# Shaping a minibinder against a Ruminococcus DUF960 protein

The binder covered a mixed surface on its target, a DUF960 domain-containing protein from Ruminococcus: a hydrophobic patch rich in leucine and phenylalanine, a more polar helix beside it, and a strand edge offering backbone hydrogen bonds.

Target sequence: MFSENRYLTKRIHEELPLFLQLFLWNCIAELPVPKDYLQIFRLSGAGSQQIVLHCQEVPPYEKCYQFAVPFSPVTAKIYVIAEYDANQKPYATMLFAEEY

Starting 90-residue binder: MSLEALAKFLEALVGLAAELGKDGLPDIIALFKPSSEDEQEVNIRVKRLSDDKIEVTISVKIEKIDDDIYETEQDLKMIFDIEGEEEEEQ

Backbone model:
């Protein structure tokens, strides 16, 4: 559902450091429960530390990560949404919540 | 991945830059920035250090497919330092 056809909005590409993109996709891949179609990430900073809160609604899941980064920590709400195209192929798109 | 593993991953990336030399540094730097390019590859090298070093290859590849949408492969596979011994046997 999230592992094959992956897309980014222009804003994600231009505003989110590549490492954070990789990290968010990896959070989804490491989910220990069935994956909801909507993956929610709340990003924030604490000094030089990046905080990432990953959650989904069904089944309920929540995990918080915190790590040092060599860039300014990002504050944003980000979705990764799984959908199906006209050919019934699954794809997933990463976007800022305000783009939804 | 645990917070400790991620912190070690970031420190390992800095160490890998030293191992890879100047040729690998641009790929590592690209990880820490957004991009404005229509295409981006990145391809963090796999570097082997002696008998106890295992590297991670980060692929990525991003390609613009519409005015507002990019396709990405990404992927991330890390193998940490497997060296458990001390080298202080001088």
């Amino acid at each position: 559902m999230f592992s094959e056809n992956r897309y980014l909005t222009k804003r994600i590409h231009e505003e989110l450091p590549l490492f954070l993109q990789l990290f968010l996709w990896n959070c989804i891949a490491e989910l220990p429960v069935p994956k909801d179609y909507l993956q929610i990430f709340r990003l924030s900073g604490a000094g030089s530390q990046q905080i990432v809160l990953h959650c989904q609604e069904v089944p309920p899941y929540e995990k918080c990560y915190q790590f040092a980064v060599p860039f300014s920590p990002v504050t944003a709400k980000i979705y990764v949404i799984a959908e199906y195209d006209a050919n019934q192929k699954p794809y997933a798109t990463m976007l800022f919540a305000e783009e939804y | 991945m645990s917070l400790e593993a991620l912190a070690k991953f970031l420190e390992a990336l800095v160490g890998l830059a030293a191992e890879l030399g100047k040729d690998g540094l641009p790929d590592i730097i690209a990880l820490f920035k957004p991009s404005s390019e229509d295409e981006q590859e990145v391809n963090i090298r796999v570097k082997r250090l002696s008998d106890d070093k295992i590297e991670v290859t980060i692929s990525v590849k991003i390609e613009k497919i519409d005015d507002d949408i990019y396709e990405t492969e990404q992927d991330l596979k890390m193998i940490f330092d497997i060296e458990g011994e001390e080298e202080e046997e001088q």

Every structure and outcome here reflects a computed view of the interface, not a laboratory measurement. Each variant was made from the parent, the best design at that point, and its mutations were carried forward only if it improved on that parent.

## 1. p.Leu31Ala

The p.Leu31Ala binder was predicted to grip the target less tightly. In the binder's second helix, Leu31 had rested against target Leu18 and made backbone hydrogen bonds with target Leu18 and Phe19. Alanine only grazed Leu18, suggesting that the larger side chain had helped seat the backbone.

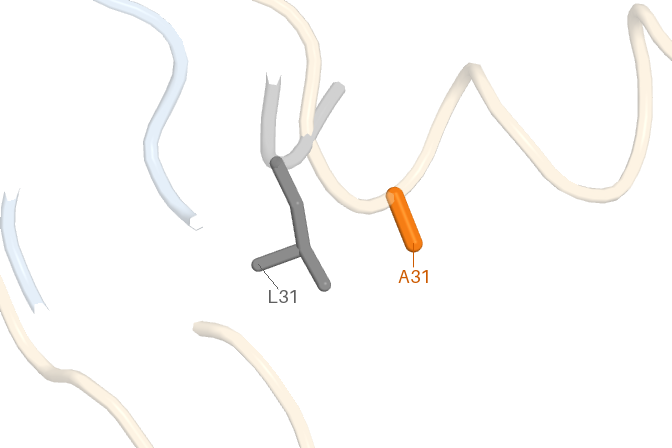
Close-up of p.Leu31Ala, with the old binder overlaid on the new pose, the old side chain gray and the new orange; target residues, elsewhere blue, are too distant to appear. Each close-up shows one of several predicted models, with close polar atoms joined by dashes; the description keeps to bonds found in a majority of the models.

## 2. p.Leu31Val

Bearing p.Leu31Val, the binder was expected to bind far less strongly. Valine found no stable contact, the pose shifted, and the binder's first helix lost packing against target Phe23, Gln66 and Phe67. Hydrophobicity alone seemed insufficient: valine is shorter than leucine and less suited to helices.

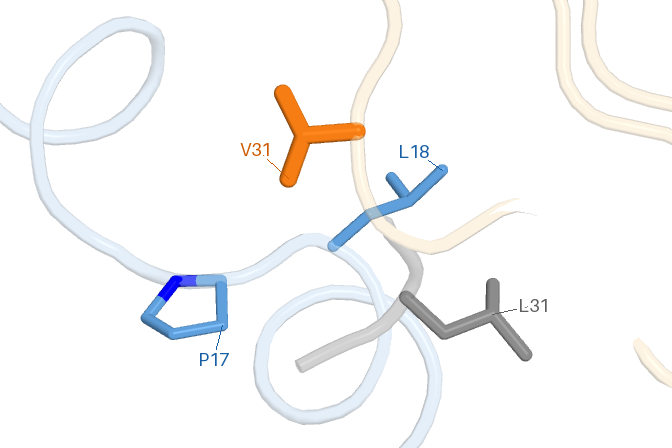
p.Leu31Val near target Pro17 and Leu18, with the old binder overlaid on the new pose.

## 3. p.Asp67Gln

Against the target, the modelled p.Asp67Gln form performed on a par with the parent. Both residues at this loop position merely brushed target Lys10, so the negative charge apparently contributed little.

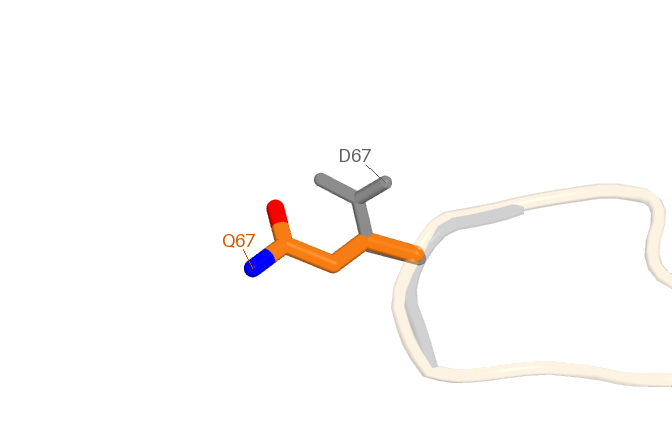
p.Asp67Gln, with no target residue close enough to draw.

## 4. p.Ser35Gln and p.Tyr70Leu

Following p.Ser35Gln and p.Tyr70Leu, the complex showed impaired predicted binding. Binder Gln35 kept the loop's backbone bond to target His13 and added packing there, while binder Leu70 preserved the strand's contacts with target Leu8, Lys10 and His13. These local contacts did not explain the decline, although the binder's first helix also rearranged its packing.

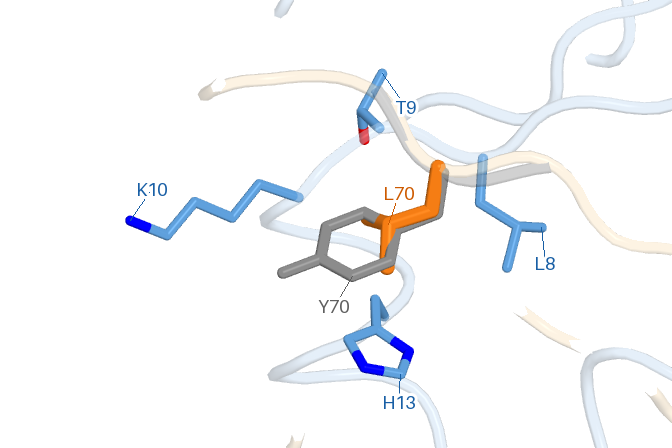
p.Tyr70Leu beside target Leu8, Thr9, Lys10 and His13.

## 5. p.Glu37Asp and p.Glu71Asp

Basically, p.Glu37Asp with p.Glu71Asp left predicted binding where it was. Binder Asp37 still bonded to target His13 through its backbone, and binder Asp71 still lay against target Tyr7. Neither contact appeared to need glutamate's extra length.

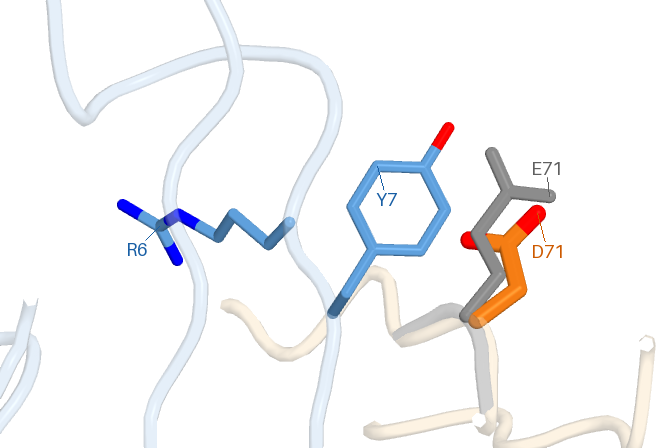
p.Glu71Asp beside target Arg6 and Tyr7.

## 6. p.Asp68Trp and p.Ile69Leu

The form carrying p.Asp68Trp and p.Ile69Leu was predicted to grip about as tightly as the parent. Binder Trp68 retained the backbone bond to target Lys10 despite its bulk. Binder Leu69, in the second strand, traded packing against target Tyr7 for glancing contacts nearby, at no evident cost.

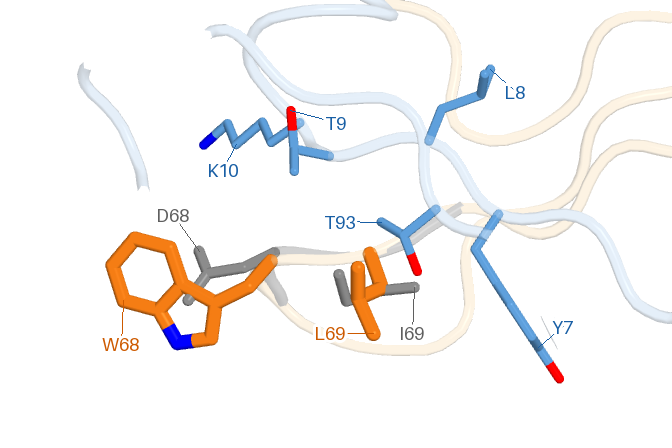
p.Asp68Trp and p.Ile69Leu near target Tyr7, Leu8, Thr9, Lys10 and Thr93.

## 7. p.Ile65Thr

Bearing p.Ile65Thr, the binder had essentially unchanged computed affinity. Ile65, in its first strand, had leaned on target Tyr7, which the smaller, polar threonine hardly reached. That packing seemed dispensable.

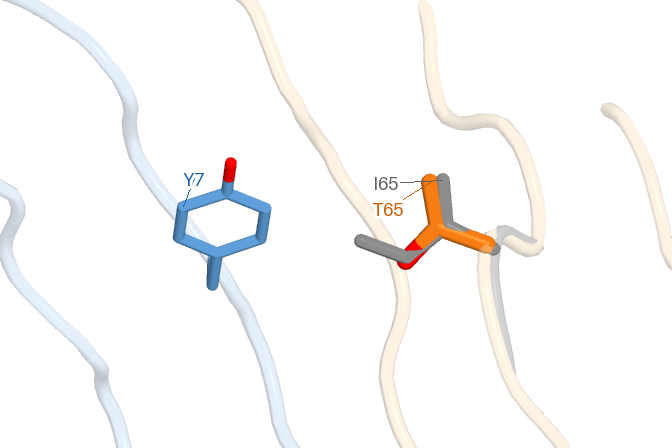
p.Ile65Thr beside target Tyr7.

## 8. p.Ala30Glu and p.Phe32Tyr

The form with p.Ala30Glu and p.Phe32Tyr performed much like the parent in prediction. In the binder's second helix, position 30 remained at the fringe of target Leu18. Binder Tyr32 lost contact with target Phe19 but stayed against Pro70 and Phe71, which apparently accepted either aromatic ring.

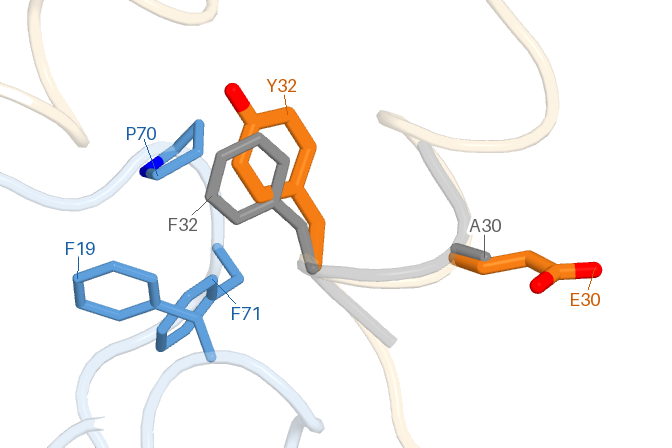
p.Ala30Glu and p.Phe32Tyr with target Phe19, Pro70 and Phe71.

## 9. p.Glu37Gln

Following p.Glu37Gln, modelled binding was about the same. This binder loop residue reached target His13 through its backbone before and after, probably explaining why removing the charge mattered little.

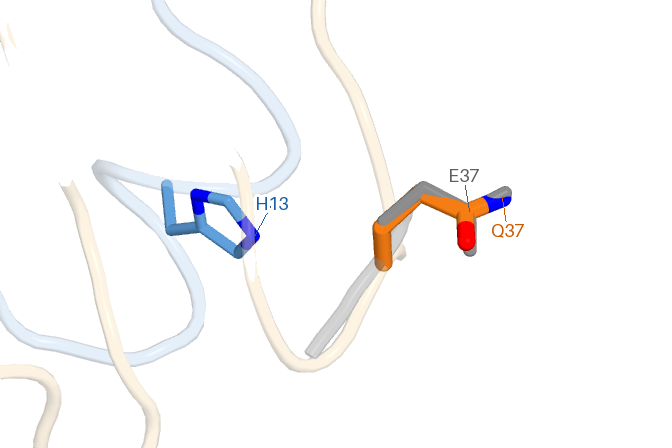
p.Glu37Gln beside target His13.

## 10. p.Leu3Pro

The p.Leu3Pro mutation pushed predicted binding upward. At the start of the binder's first helix, Leu3 had touched target Gln66; proline instead nestled among target Phe23, Cys27, Glu30 and Tyr65. Binder Met1 gained backbone hydrogen bonds to target Asn26 and Glu30, and binder Glu4 formed a salt bridge with target Lys63, although some packing on target Phe19 and Phe67 was lost.

Proline is well tolerated in a helix's first turn, and its compact ring plausibly let this end settle against the target. This variant became the parent.

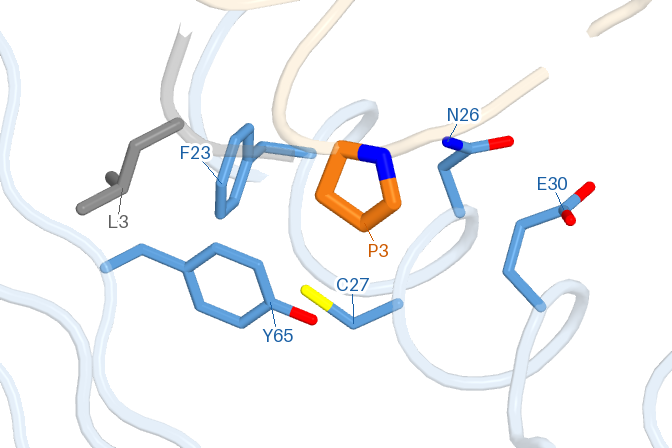
p.Leu3Pro among target Phe23, Asn26, Cys27, Glu30 and Tyr65, with the old binder overlaid on the new pose.

## 11. p.Ser36Thr

The p.Ser36Thr binder was expected to grip about as tightly as its parent. Serine and threonine both skimmed target His13 and Glu14, so the extra methyl group apparently found little use in this loop.

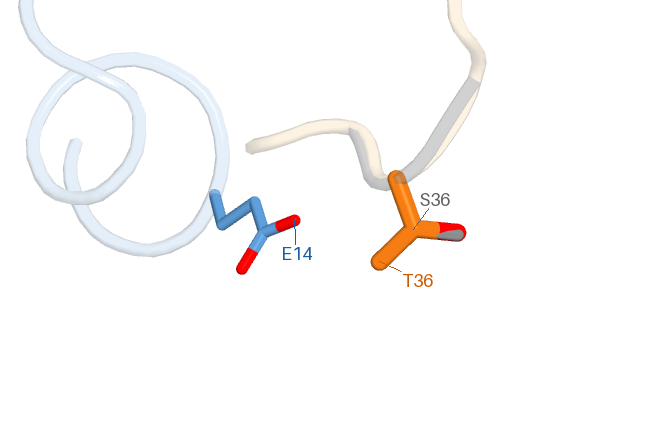
p.Ser36Thr beside target Glu14.

## 12. p.Met1Ser and p.Leu6Met

Bearing p.Met1Ser and p.Leu6Met, the binder was predicted to bind more strongly. In its first helix, Met6 kept leucine's contacts with target Phe19, Phe23 and Asn26 and also reached Leu22. Binder Ser1 retained the backbone bond to target Asn26 but lost that to Glu30.

Methionine's longer, flexible chain may have filled the hydrophobic patch better, but neither mutation was tested alone. Both were carried into the new parent.

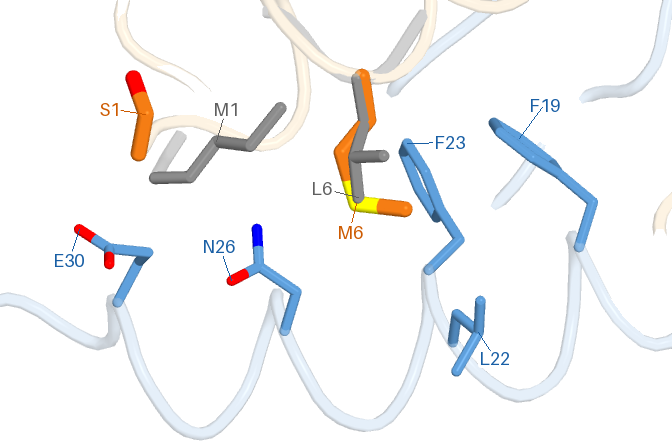
p.Met1Ser and p.Leu6Met with target Phe19, Leu22, Phe23, Asn26 and Glu30.

## 13. p.Ile69Leu and p.Glu73Lys

Against the target, the modelled form with p.Ile69Leu and p.Glu73Lys roughly matched the parent. This time binder Leu69 stayed against target Tyr7. Binder position 73 lost its backbone bond to target Arg6, but binder Gln74 gained a hydrogen bond to that arginine, perhaps compensating.

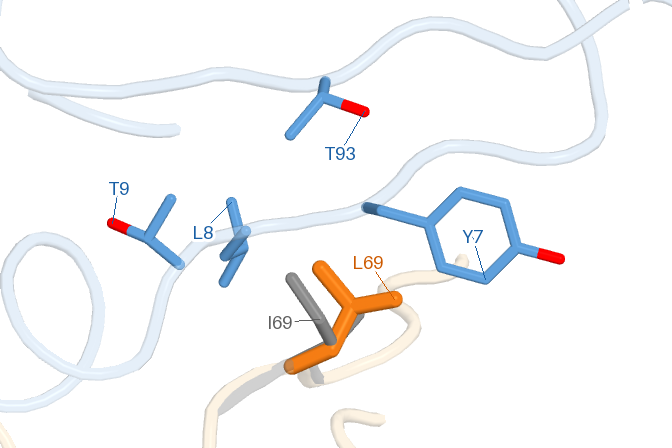
p.Ile69Leu near target Tyr7, Leu8, Thr9 and Thr93.

## 14. p.Leu31Tyr and p.Ile62Val

Following p.Leu31Tyr and p.Ile62Val, predicted binding was severely impaired. Binder Tyr31 lost leucine's packing on target Leu18 and backbone bond to Phe19, and binder Lys33 lost its backbone bond to target Leu18. In the binder's first strand, position 62 switched from target Leu8 to His13. Given the earlier results at position 31, a poorly fitting tyrosine was the likelier cause, though it was not isolated.

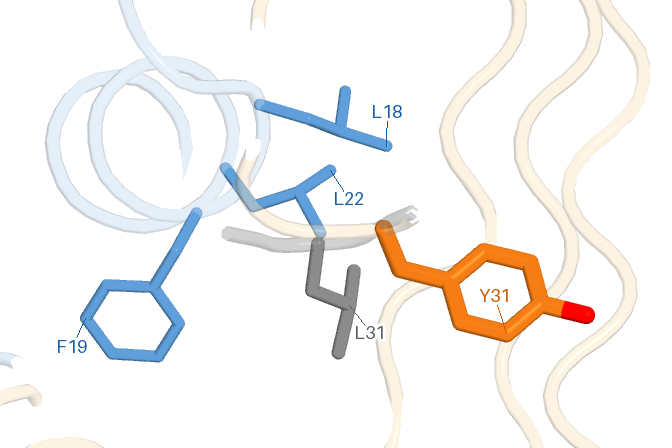
p.Leu31Tyr beside target Leu18, Phe19 and Leu22.

## 15. p.Lys33Ser and p.Ser35Tyr

Together, p.Lys33Ser and p.Ser35Tyr pushed computed binding downward. These binder loop positions lost their backbone bonds to target Leu18 and His13, respectively, and the intervening Pro34 came away from target Glu14, Glu15 and Pro17. The new side chains probably altered the loop shape on which those bonds depended.

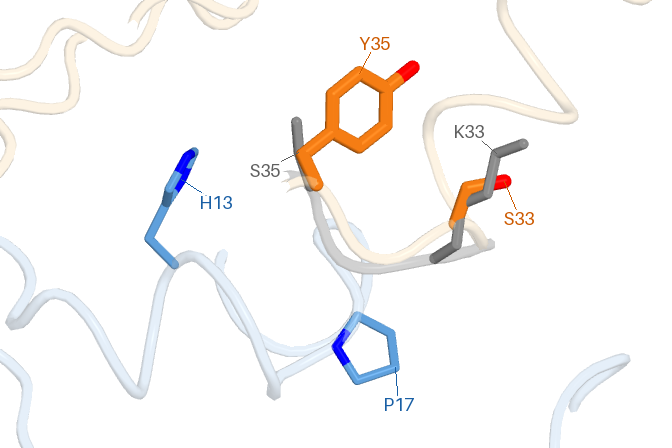
p.Lys33Ser and p.Ser35Tyr near target His13 and Pro17.

## 16. p.Ala7Glu and p.Ala30Ser

The binder with p.Ala7Glu and p.Ala30Ser was predicted to grip far less tightly. Its first-helix Ala7 had sat against target Phe67, whereas glutamate only grazed Gln66. Binder position 30 remained marginal, while binder Lys33 and Ser35 lost hydrogen bonding to target Leu18 and His13. Placing a charge against a hydrophobic surface was a plausible cause, although the serine could have contributed.

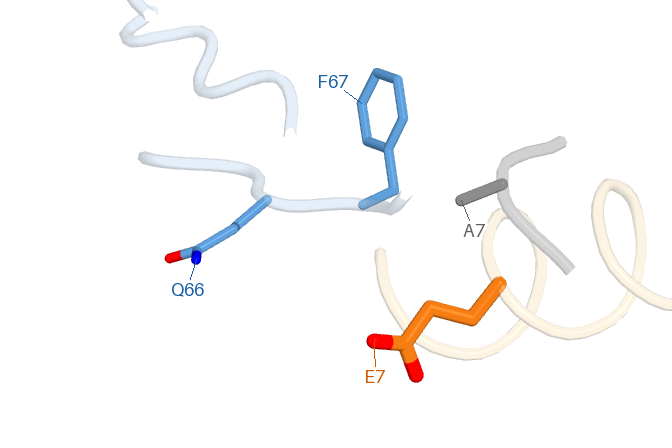
p.Ala7Glu beside target Gln66 and Phe67.

## 17. p.Ser35Arg and p.Glu71Tyr

Bearing p.Ser35Arg and p.Glu71Tyr, the binder was expected to bind less strongly. Binder Arg35 lost the backbone bonds to target His13, and binder Lys33 lost its bond to target Leu18. On the binder's second strand, Tyr71 touched target Asn5 as well as Tyr7, seemingly too little to offset the loosened loop.

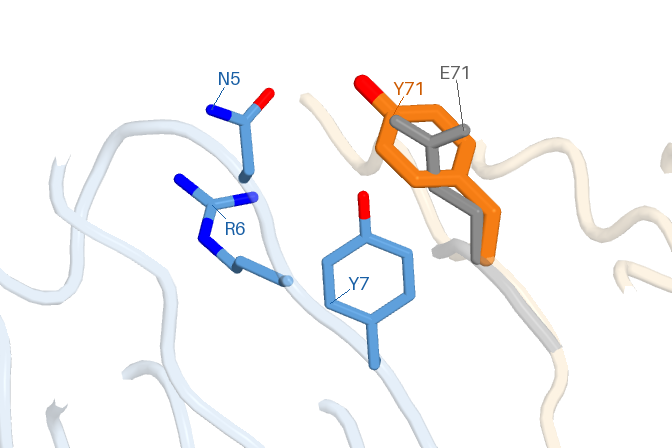
p.Glu71Tyr beside target Asn5, Arg6 and Tyr7.

## 18. p.Pro3Phe

Against the target, the modelled p.Pro3Phe form performed worse than the parent. Phenylalanine kept contact with target Phe23 and Tyr65 but not Cys27 or Glu30. Binder Glu4 lost its salt bridge to target Lys63, and binder Ala7 left target Phe67, suggesting that the bulkier ring unseated the helix.

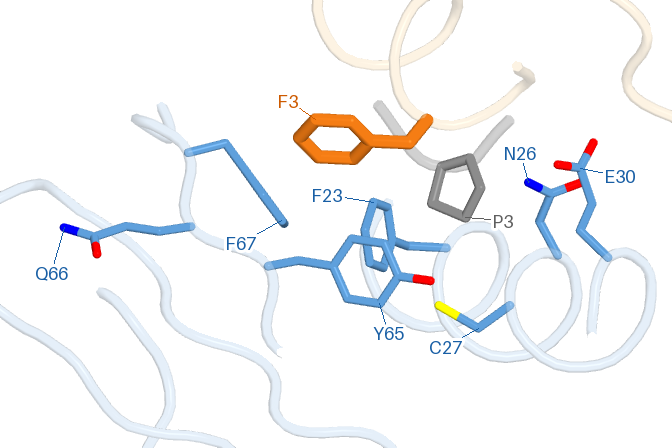
p.Pro3Phe among target Phe23, Cys27, Glu30, Tyr65 and Phe67.

## The resulting design

The best design carried p.Met1Ser, p.Leu3Pro and p.Leu6Met. It was predicted to be far better than the starting binder, with a confidently modelled interface.

Final sequence: SSPEAMAKFLEALVGLAAELGKDGLPDIIALFKPSSEDEQEVNIRVKRLSDDKIEVTISVKIEKIDDDIYETEQDLKMIFDIEGEEEEEQ

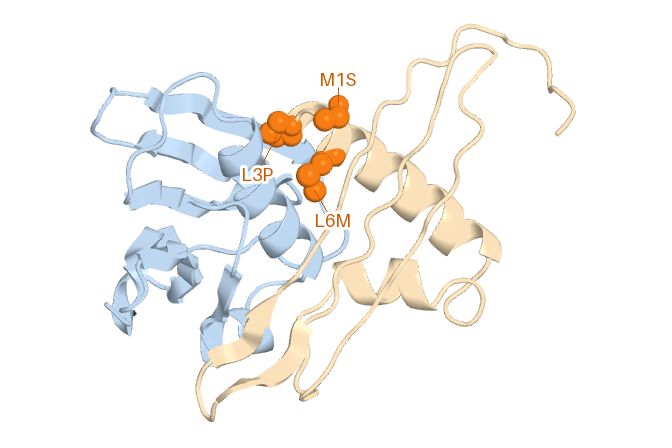
The whole final complex, with the target pale blue, the binder pale orange and side chains that differ from the start as orange spheres.

## What this target wants from a binder

The predictions favored a first helix fitted closely to the hydrophobic patch around target Phe19, Leu22, Phe23 and Phe67. On the binder, that meant compact proline at position 3, Glu4 facing target Lys63, flexible methionine at 6 (tested only alongside Ser1), small alanine at 7 and hydrophobic Leu10.

They also favored keeping binder Leu31, an aromatic ring at 32, and the Lys33–Pro34–Ser35 loop, a segment whose backbone bonded to target Phe19, Leu18 and His13. Binder positions 68, 70 and 72 paired through their backbones with target Lys10, Leu8 and Arg6; several side chains in that region tolerated change without bringing gains.

The predictions disfavored replacing binder Leu31 with alanine or valine, or putting leucine or phenylalanine at position 3. Less certainly, because they appeared only in paired mutations, tyrosine at 31, glutamate at 7 and larger residues at 35 also looked best avoided.